The surface that the binder covers on this fatty acid-binding protein from Echinostomatoidea consists mainly of β-strands and adjoining loops, bordered by helices. Hydrophobic side chains lie there among polar and charged ones.

The target sequence is: MTALIGEWEAVGHENLTAILAEIGTPEQVQRDVQGMRIRVTLDIQANEIFVRQSFDDKSFENTFVLGKEMQELTPDGRIVLATVTLESDIKLSHKQKHGFTETTIIRELVDDQMVTTFRIHDSTAKIYYKRIGDPQDTEKHFLHNVTDEDEEFEILSAEPE

The binder is a 123-residue nanobody (VHH) that starts as: QVQLVETGGGLVQAGGSLRLSCAASGSTSSINAMGWFRQAPGKEREFVATIIFIFGNAYYADSVKGRFTISRDNGKNMVYLQMHSLKPEDTAIYYCAALERQRGRGRITFDYWGQGTQVTVSS

Co-folded model of the target and the binder:
């Protein structure tokens, strides 16, 4: 049983506005996020990790192949090159490259909470989550549960910052 | 199920302008992005532009940057591609696409596709 698998709800955060500002999020969104219910669902099977990030009734879902650099559409609207690594049963590393900028996201179990730490440039933020349940409809979260074909993917070009 | 319908294609002279529209209908509440792709005769389908719904960020292929603008109606599932300074090489069938869930192995994928609308740019 991987300790990070679960449905998690934010119960507090530190310095979140600074990270949102660093990644260029509009000021209105920076204010709006302060009152939003933030949830994260993590589910892991084989070498894949499913991540759902919810802000009130909006959500973004991504499935990553662990250790493989992949394009990711972030909840804040960036297209980044991401690598997600399971460091241990209690620690997940998620790196994002966007132009010459790198964001590091560490998700760690500390006692009964998941603590997510964001770093970009000299800014650090944390979100503290409590577990509120287990992932639902898990069979549809993973690429290996569908017939694998030569999927036609379109490459999106992002200019360096 | 999401249905996408493109309109606004046609014939235009080089240097001219054209505006494409795409309406999304059906179960649209979970769409996170919409975009435009195009396919010229004898070529593979290529990315043109996308708009990310959560904050309205737009991304463009290098070949159209500065000439095309993607936009969205406030709170609606209607997107537009405003094309200026059109060139004969912009001639293609233009497809609208929508993204509900990212499921890539190194690429962003679009889950729903329209039937396409023809754009022809004459010399």

Residues are numbered sequentially along each chain, without an antibody numbering scheme. All structures and changes in binding described here are computed, not measured. Each mutant is compared with the parent sequence, meaning the best design up to that point.

## Q102L+I108K

Both replacements fall in CDR3, where Gln102 rests against target Asn62 and hydrogen-bonds to the Gln71 backbone, while Ile108 contacts target Gln71 and Ile79. The pair is predicted to destabilize the complex greatly. No reliable binding geometry emerges, but losing a hydrogen-bonding amide and placing a charge near target Ile79 could each be costly.

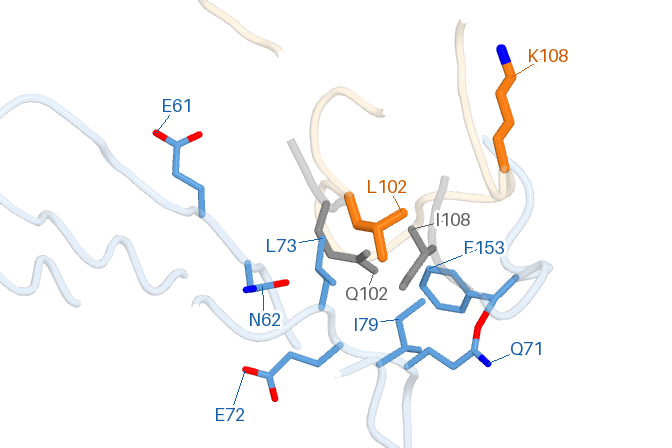
Q102L+I108K near target Asn62, Gln71 and Ile79, with old side chains gray, new ones orange and target residues blue. In every panel, a dashed line is a polar contact in that particular model; the discussion ignores those that don't recur across predictions.

## I54R+G106N

Ile54 in CDR2 lies against target Pro75, and Gly106 in CDR3 grazes target Glu69, Met70 and Gln71. A large destabilization is predicted. The mutant cannot be placed with confidence, so a poor fit of long, charged arginine beside Pro75 is only one possible cause.

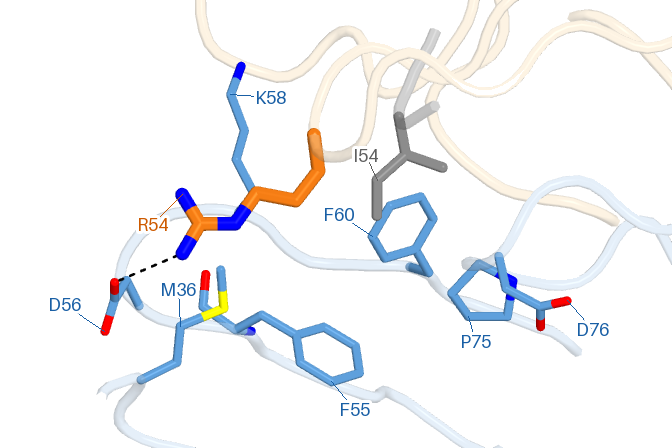
I54R with target Phe55, Phe60 and Pro75.

## I54Y+R105Y

Tyrosines replace Ile54, next to target Pro75, and CDR3 Arg105, which leans on target Leu143. This mutant is predicted to destabilize the complex. Its orientation is also uncertain, leaving no contacts to show which ring is responsible.

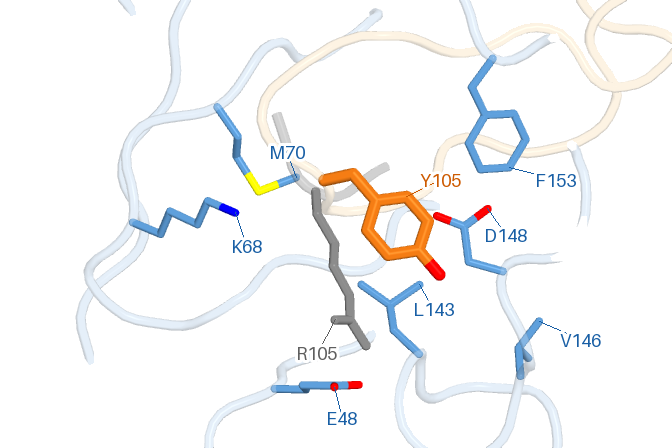
R105Y with target Glu48, Lys68 and Leu143.

## R107N+I108V

In CDR3, Arg107 meets target Phe153 and Glu154, and Ile108 meets target Gln71 and Ile79. Predicted stability is essentially unchanged, and the parent sequence stays. The binder shifts, bringing Asn107 to target Ile155 and Val108 to target Gln71, Glu72 and Leu73, with the backbone hydrogen bond to Gln71 intact. Gained and lost contacts may cancel.

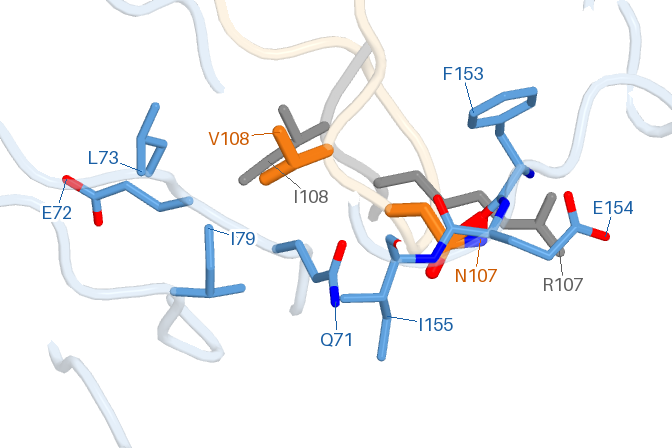
R107N+I108V with target Gln71, Leu73 and Ile155.

## N32Y+Q102S

Asn32 in CDR1 sits against target Phe60, and Gln102 engages target Asn62 and Gln71. Replacing both is predicted to destabilize the complex. Tyr32 still touches Phe60 and Ser102 hydrogen-bonds to Asn62, but the binder moves, giving up contacts with target Phe50, Leu73 and Ile79. Those losses, and binder Arg72 approaching the similarly charged target Lys58, may account for the result.

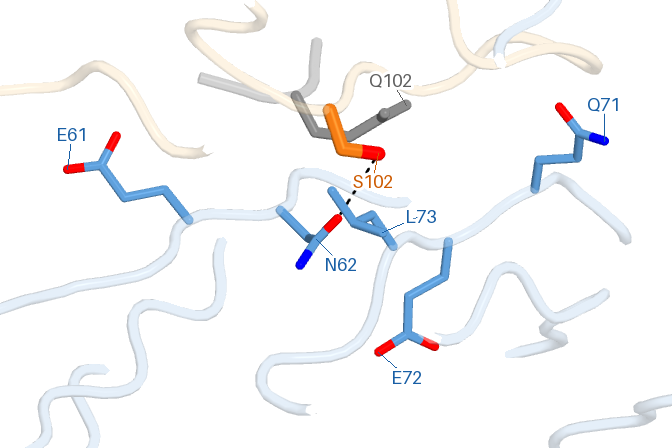
Q102S with target Asn62 and Gln71.

## I54V+N57L

Within CDR2, Ile54 contacts target Pro75, whereas Asn57 hardly reaches target Asp76 and Gly77. The mutant is predicted to stabilize the complex and becomes the parent sequence. Val54 nestles among target Phe55, Lys58, Phe60 and Pro75, and Leu57 reaches target Pro26, Val29 and Asp76. Broader hydrophobic packing is the likely reason, although neither replacement can be credited alone.

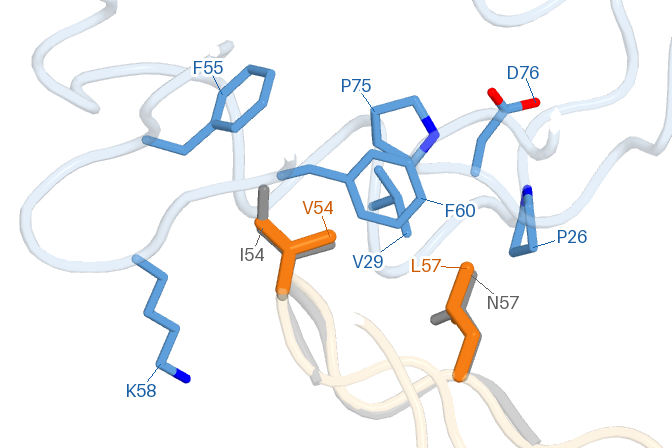
I54V+N57L with target Pro26, Val29, Phe60 and Pro75, the old binder superimposed on the new pose.

## Q102T+R107Y

Gln102 now pairs its backbone with that of target Thr63, and Arg107 only brushes target Gln71 and Glu154. The replacements are predicted to be neutral and are not kept. Thr102 hydrogen-bonds to target Asn62, while Tyr107 makes little contact. A new salt bridge from binder Arg105 to target Asp148 may offset lost backbone bonding to Thr63.

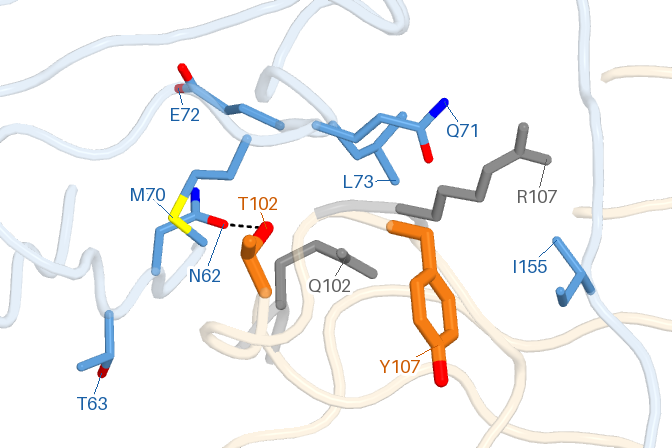
Q102T+R107Y with target Asn62, Thr63 and Gln71.

## V54L+T109Y

Val54 occupies the patch around target Phe60 and Pro75; Thr109 in CDR3 has no consistent partner. The prediction is a less stable complex. Leu54 keeps valine's neighbors and adds target Ser59, and Tyr109 scarcely touches target Glu152. These contacts do not explain the loss, though leucine's shape may suit the patch less well.

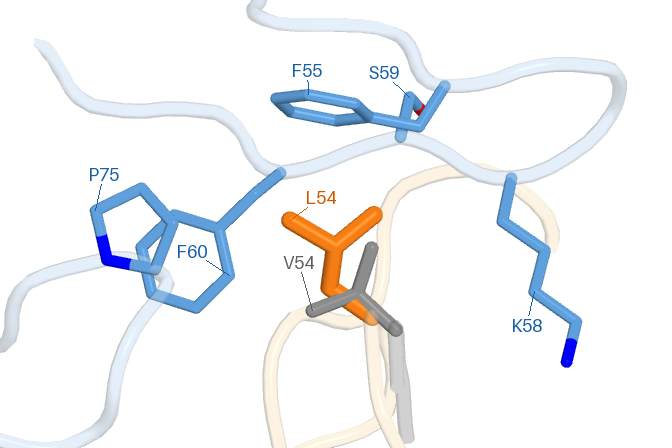
V54L with target Phe55, Ser59, Phe60 and Pro75.

## R101W+Q102T

Arg101 in CDR3 forms a salt bridge with target Glu61 and hydrogen bonds to Thr63 and the Lys140 backbone; binder Gln102 also bonds to Thr63. Little change in stability is predicted, so the parent sequence stands. Trp101 retains only packing against target His141, and Thr102 bonds to target Asn62. New hydrogen bonds from binder Ser30 to Glu61 and His141 may compensate.

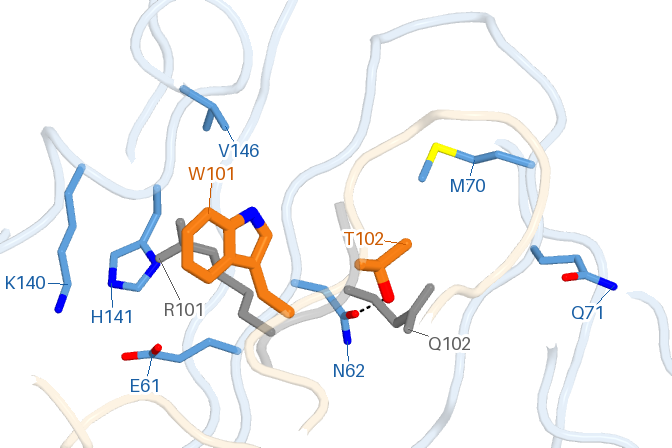
R101W+Q102T with target Glu61, Asn62 and His141.

## L57E+R105H

Leu57 lies against target Pro26, Val29 and Asp76, while Arg105 skims several target residues, including Lys68 and Glu152. Together the replacements are predicted to destabilize the complex. His105 gains a hydrogen bond to Glu152, but Glu57 loses Val29, and binder Val54 and Phe55 leave target Pro75. A carboxylate beside acidic Asp76 plausibly unsettles CDR2.

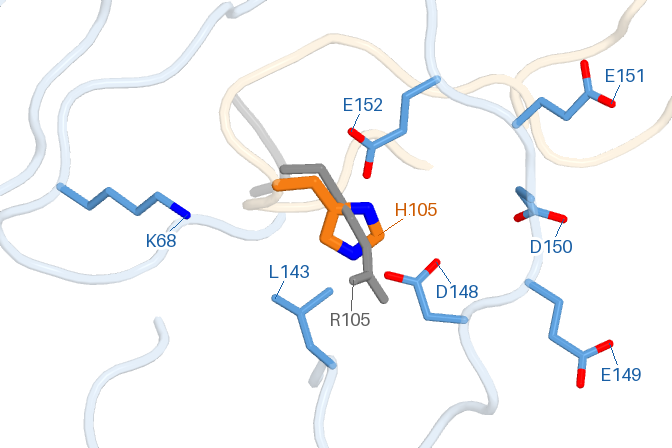
R105H with target Leu143 and Glu152.

## R107K

This single replacement alters an arginine that is only loosely associated with target Gln71 and Glu154. It is predicted neither to stabilize nor to destabilize the complex, and is set aside. Lys107 forms a salt bridge with Glu154, but such a pair may gain little over interacting with water.

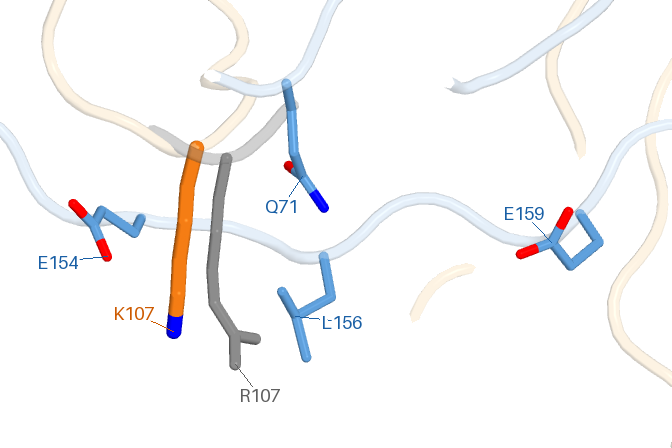
R107K with target Gln71 and Glu154.

## N32W+Q102S

Asn32 touches target Phe60 and hydrogen-bonds to the Glu61 backbone, while Gln102 pairs with target Thr63. The complex is predicted to lose stability. Trp32 spans target Phe60 and Leu73, and Ser102 meets target Asn62, but both hydrogen bonds disappear and binder Ile52 loses Phe60. The large ring may crowd this site, although both aromatic replacements at position 32 come with Q102S, which could itself be responsible.

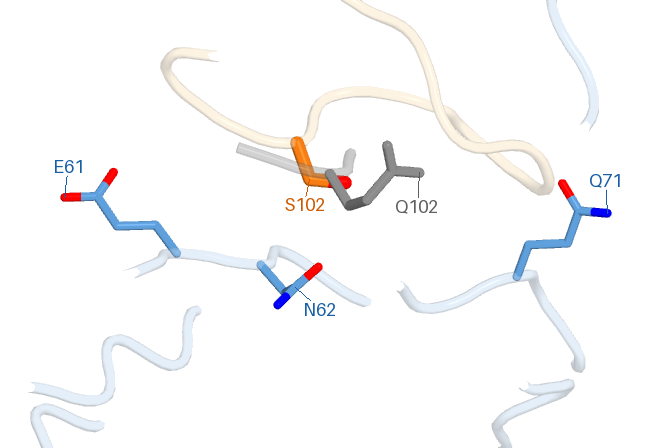
Q102S with target Glu61, Asn62 and Gln71.

## V54T+R103F

Val54 contacts target Phe55, Lys58, Phe60 and Pro75, and CDR3 Arg103 rests on target Leu143. Predicted stability stays about level, and neither replacement is retained. Thr54 trades Lys58 and Phe60 for a hydrogen bond to the Pro75 backbone, while Phe103 hardly engages the target. Threonine's valine-like shape probably helps it fit.

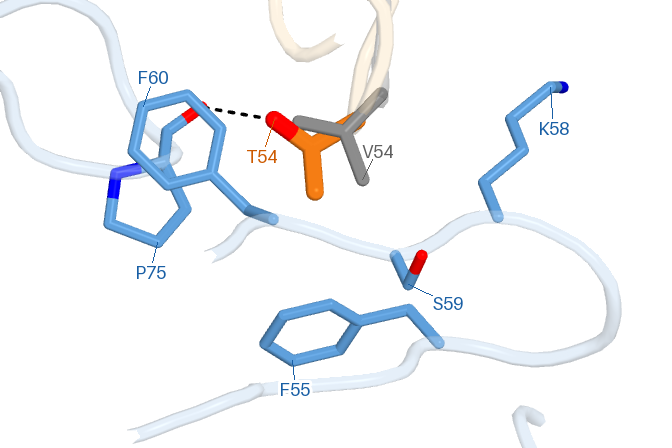
V54T with target Phe55, Phe60 and Pro75.

## N32Q+R107L

Asn32 adjoins target Phe60 and Glu61, and Arg107 makes glancing contact with target Gln71 and Glu154. This pair is predicted to stabilize the complex and is carried forward. Gln32 preserves the hydrogen bond to the Glu61 backbone while adding packing on that residue, and Leu107 settles against Gln71 and Glu154. Binder Tyr59 also regains target Ile79. Closer packing at either replaced position could underlie the gain.

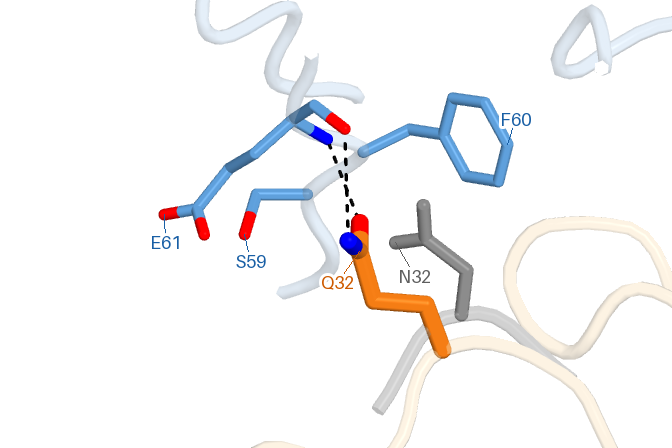
N32Q with target Ser59, Phe60 and Glu61.

## L99Q

Leu99 in CDR3 only just reaches target Leu73. Its replacement is predicted to stabilize the complex and enters the parent sequence. Gln99 itself remains marginal, so the effect is probably indirect: binder Gln102 gains a backbone hydrogen bond with target Glu61, and binder Ile52 and Ile108 pick up target Pro75 and Ile79, respectively, although other contacts are lost.

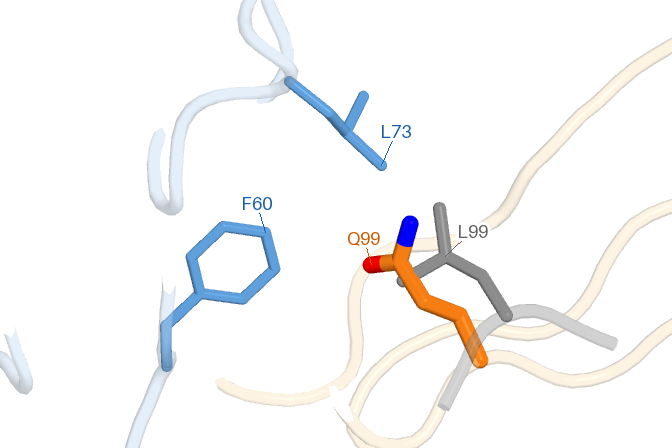
L99Q with target Phe60 and Leu73.

## The resulting design

The best design carries N32Q+I54V+N57L+L99Q+R107L and is predicted to form a far more stable complex than the starting nanobody.

Its sequence is: QVQLVETGGGLVQAGGSLRLSCAASGSTSSIQAMGWFRQAPGKEREFVATIIFVFGLAYYADSVKGRFTISRDNGKNMVYLQMHSLKPEDTAIYYCAAQERQRGRGLITFDYWGQGTQVTVSS

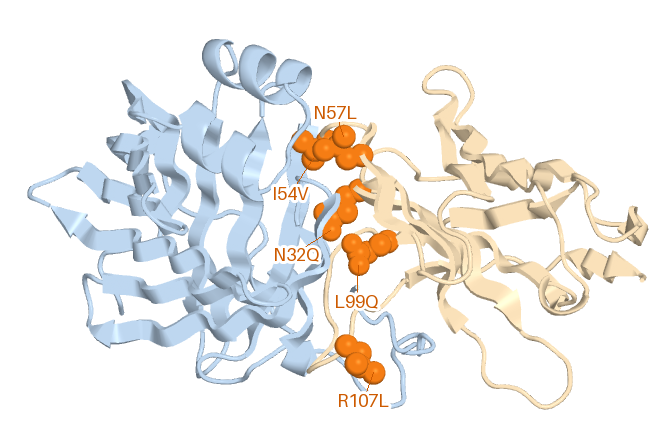
The whole final complex, with the target pale blue, the binder pale orange and side chains that differ from the start as orange spheres.

The predictions favor a binder that combines a hydrophobic CDR2 with backbone pairing along the target's strands. Binder Ile52 and Val54 cover target Phe60 and Pro75, with a small β-branched side chain preferred at position 54. Binder Phe55 meets target Val29, Val33 and Met36, Leu57 meets target Pro26 and Asp76, and Tyr59 meets target Ile79. At position 32, an amide can both lie against Phe60 and bond to the Glu61 backbone.

In CDR3, the backbones of Gln102 and Gly106 pair with target Glu61, Thr63 and Gln71, and an aliphatic residue at 108 covers target Leu73 and Ile79. Glutamine is favored over leucine at 99, and glutamine or threonine serves at 102. Position 107 is permissive, and the Arg101 salt bridge appears replaceable.

The changes to avoid, all inferred from paired replacements, are larger side chains at 54, an acid at 57, lysine at 108 with leucine at 102, and aromatics at 32 with serine at 102. Ring side chains at 105 likewise occur only in mutants predicted to destabilize the complex.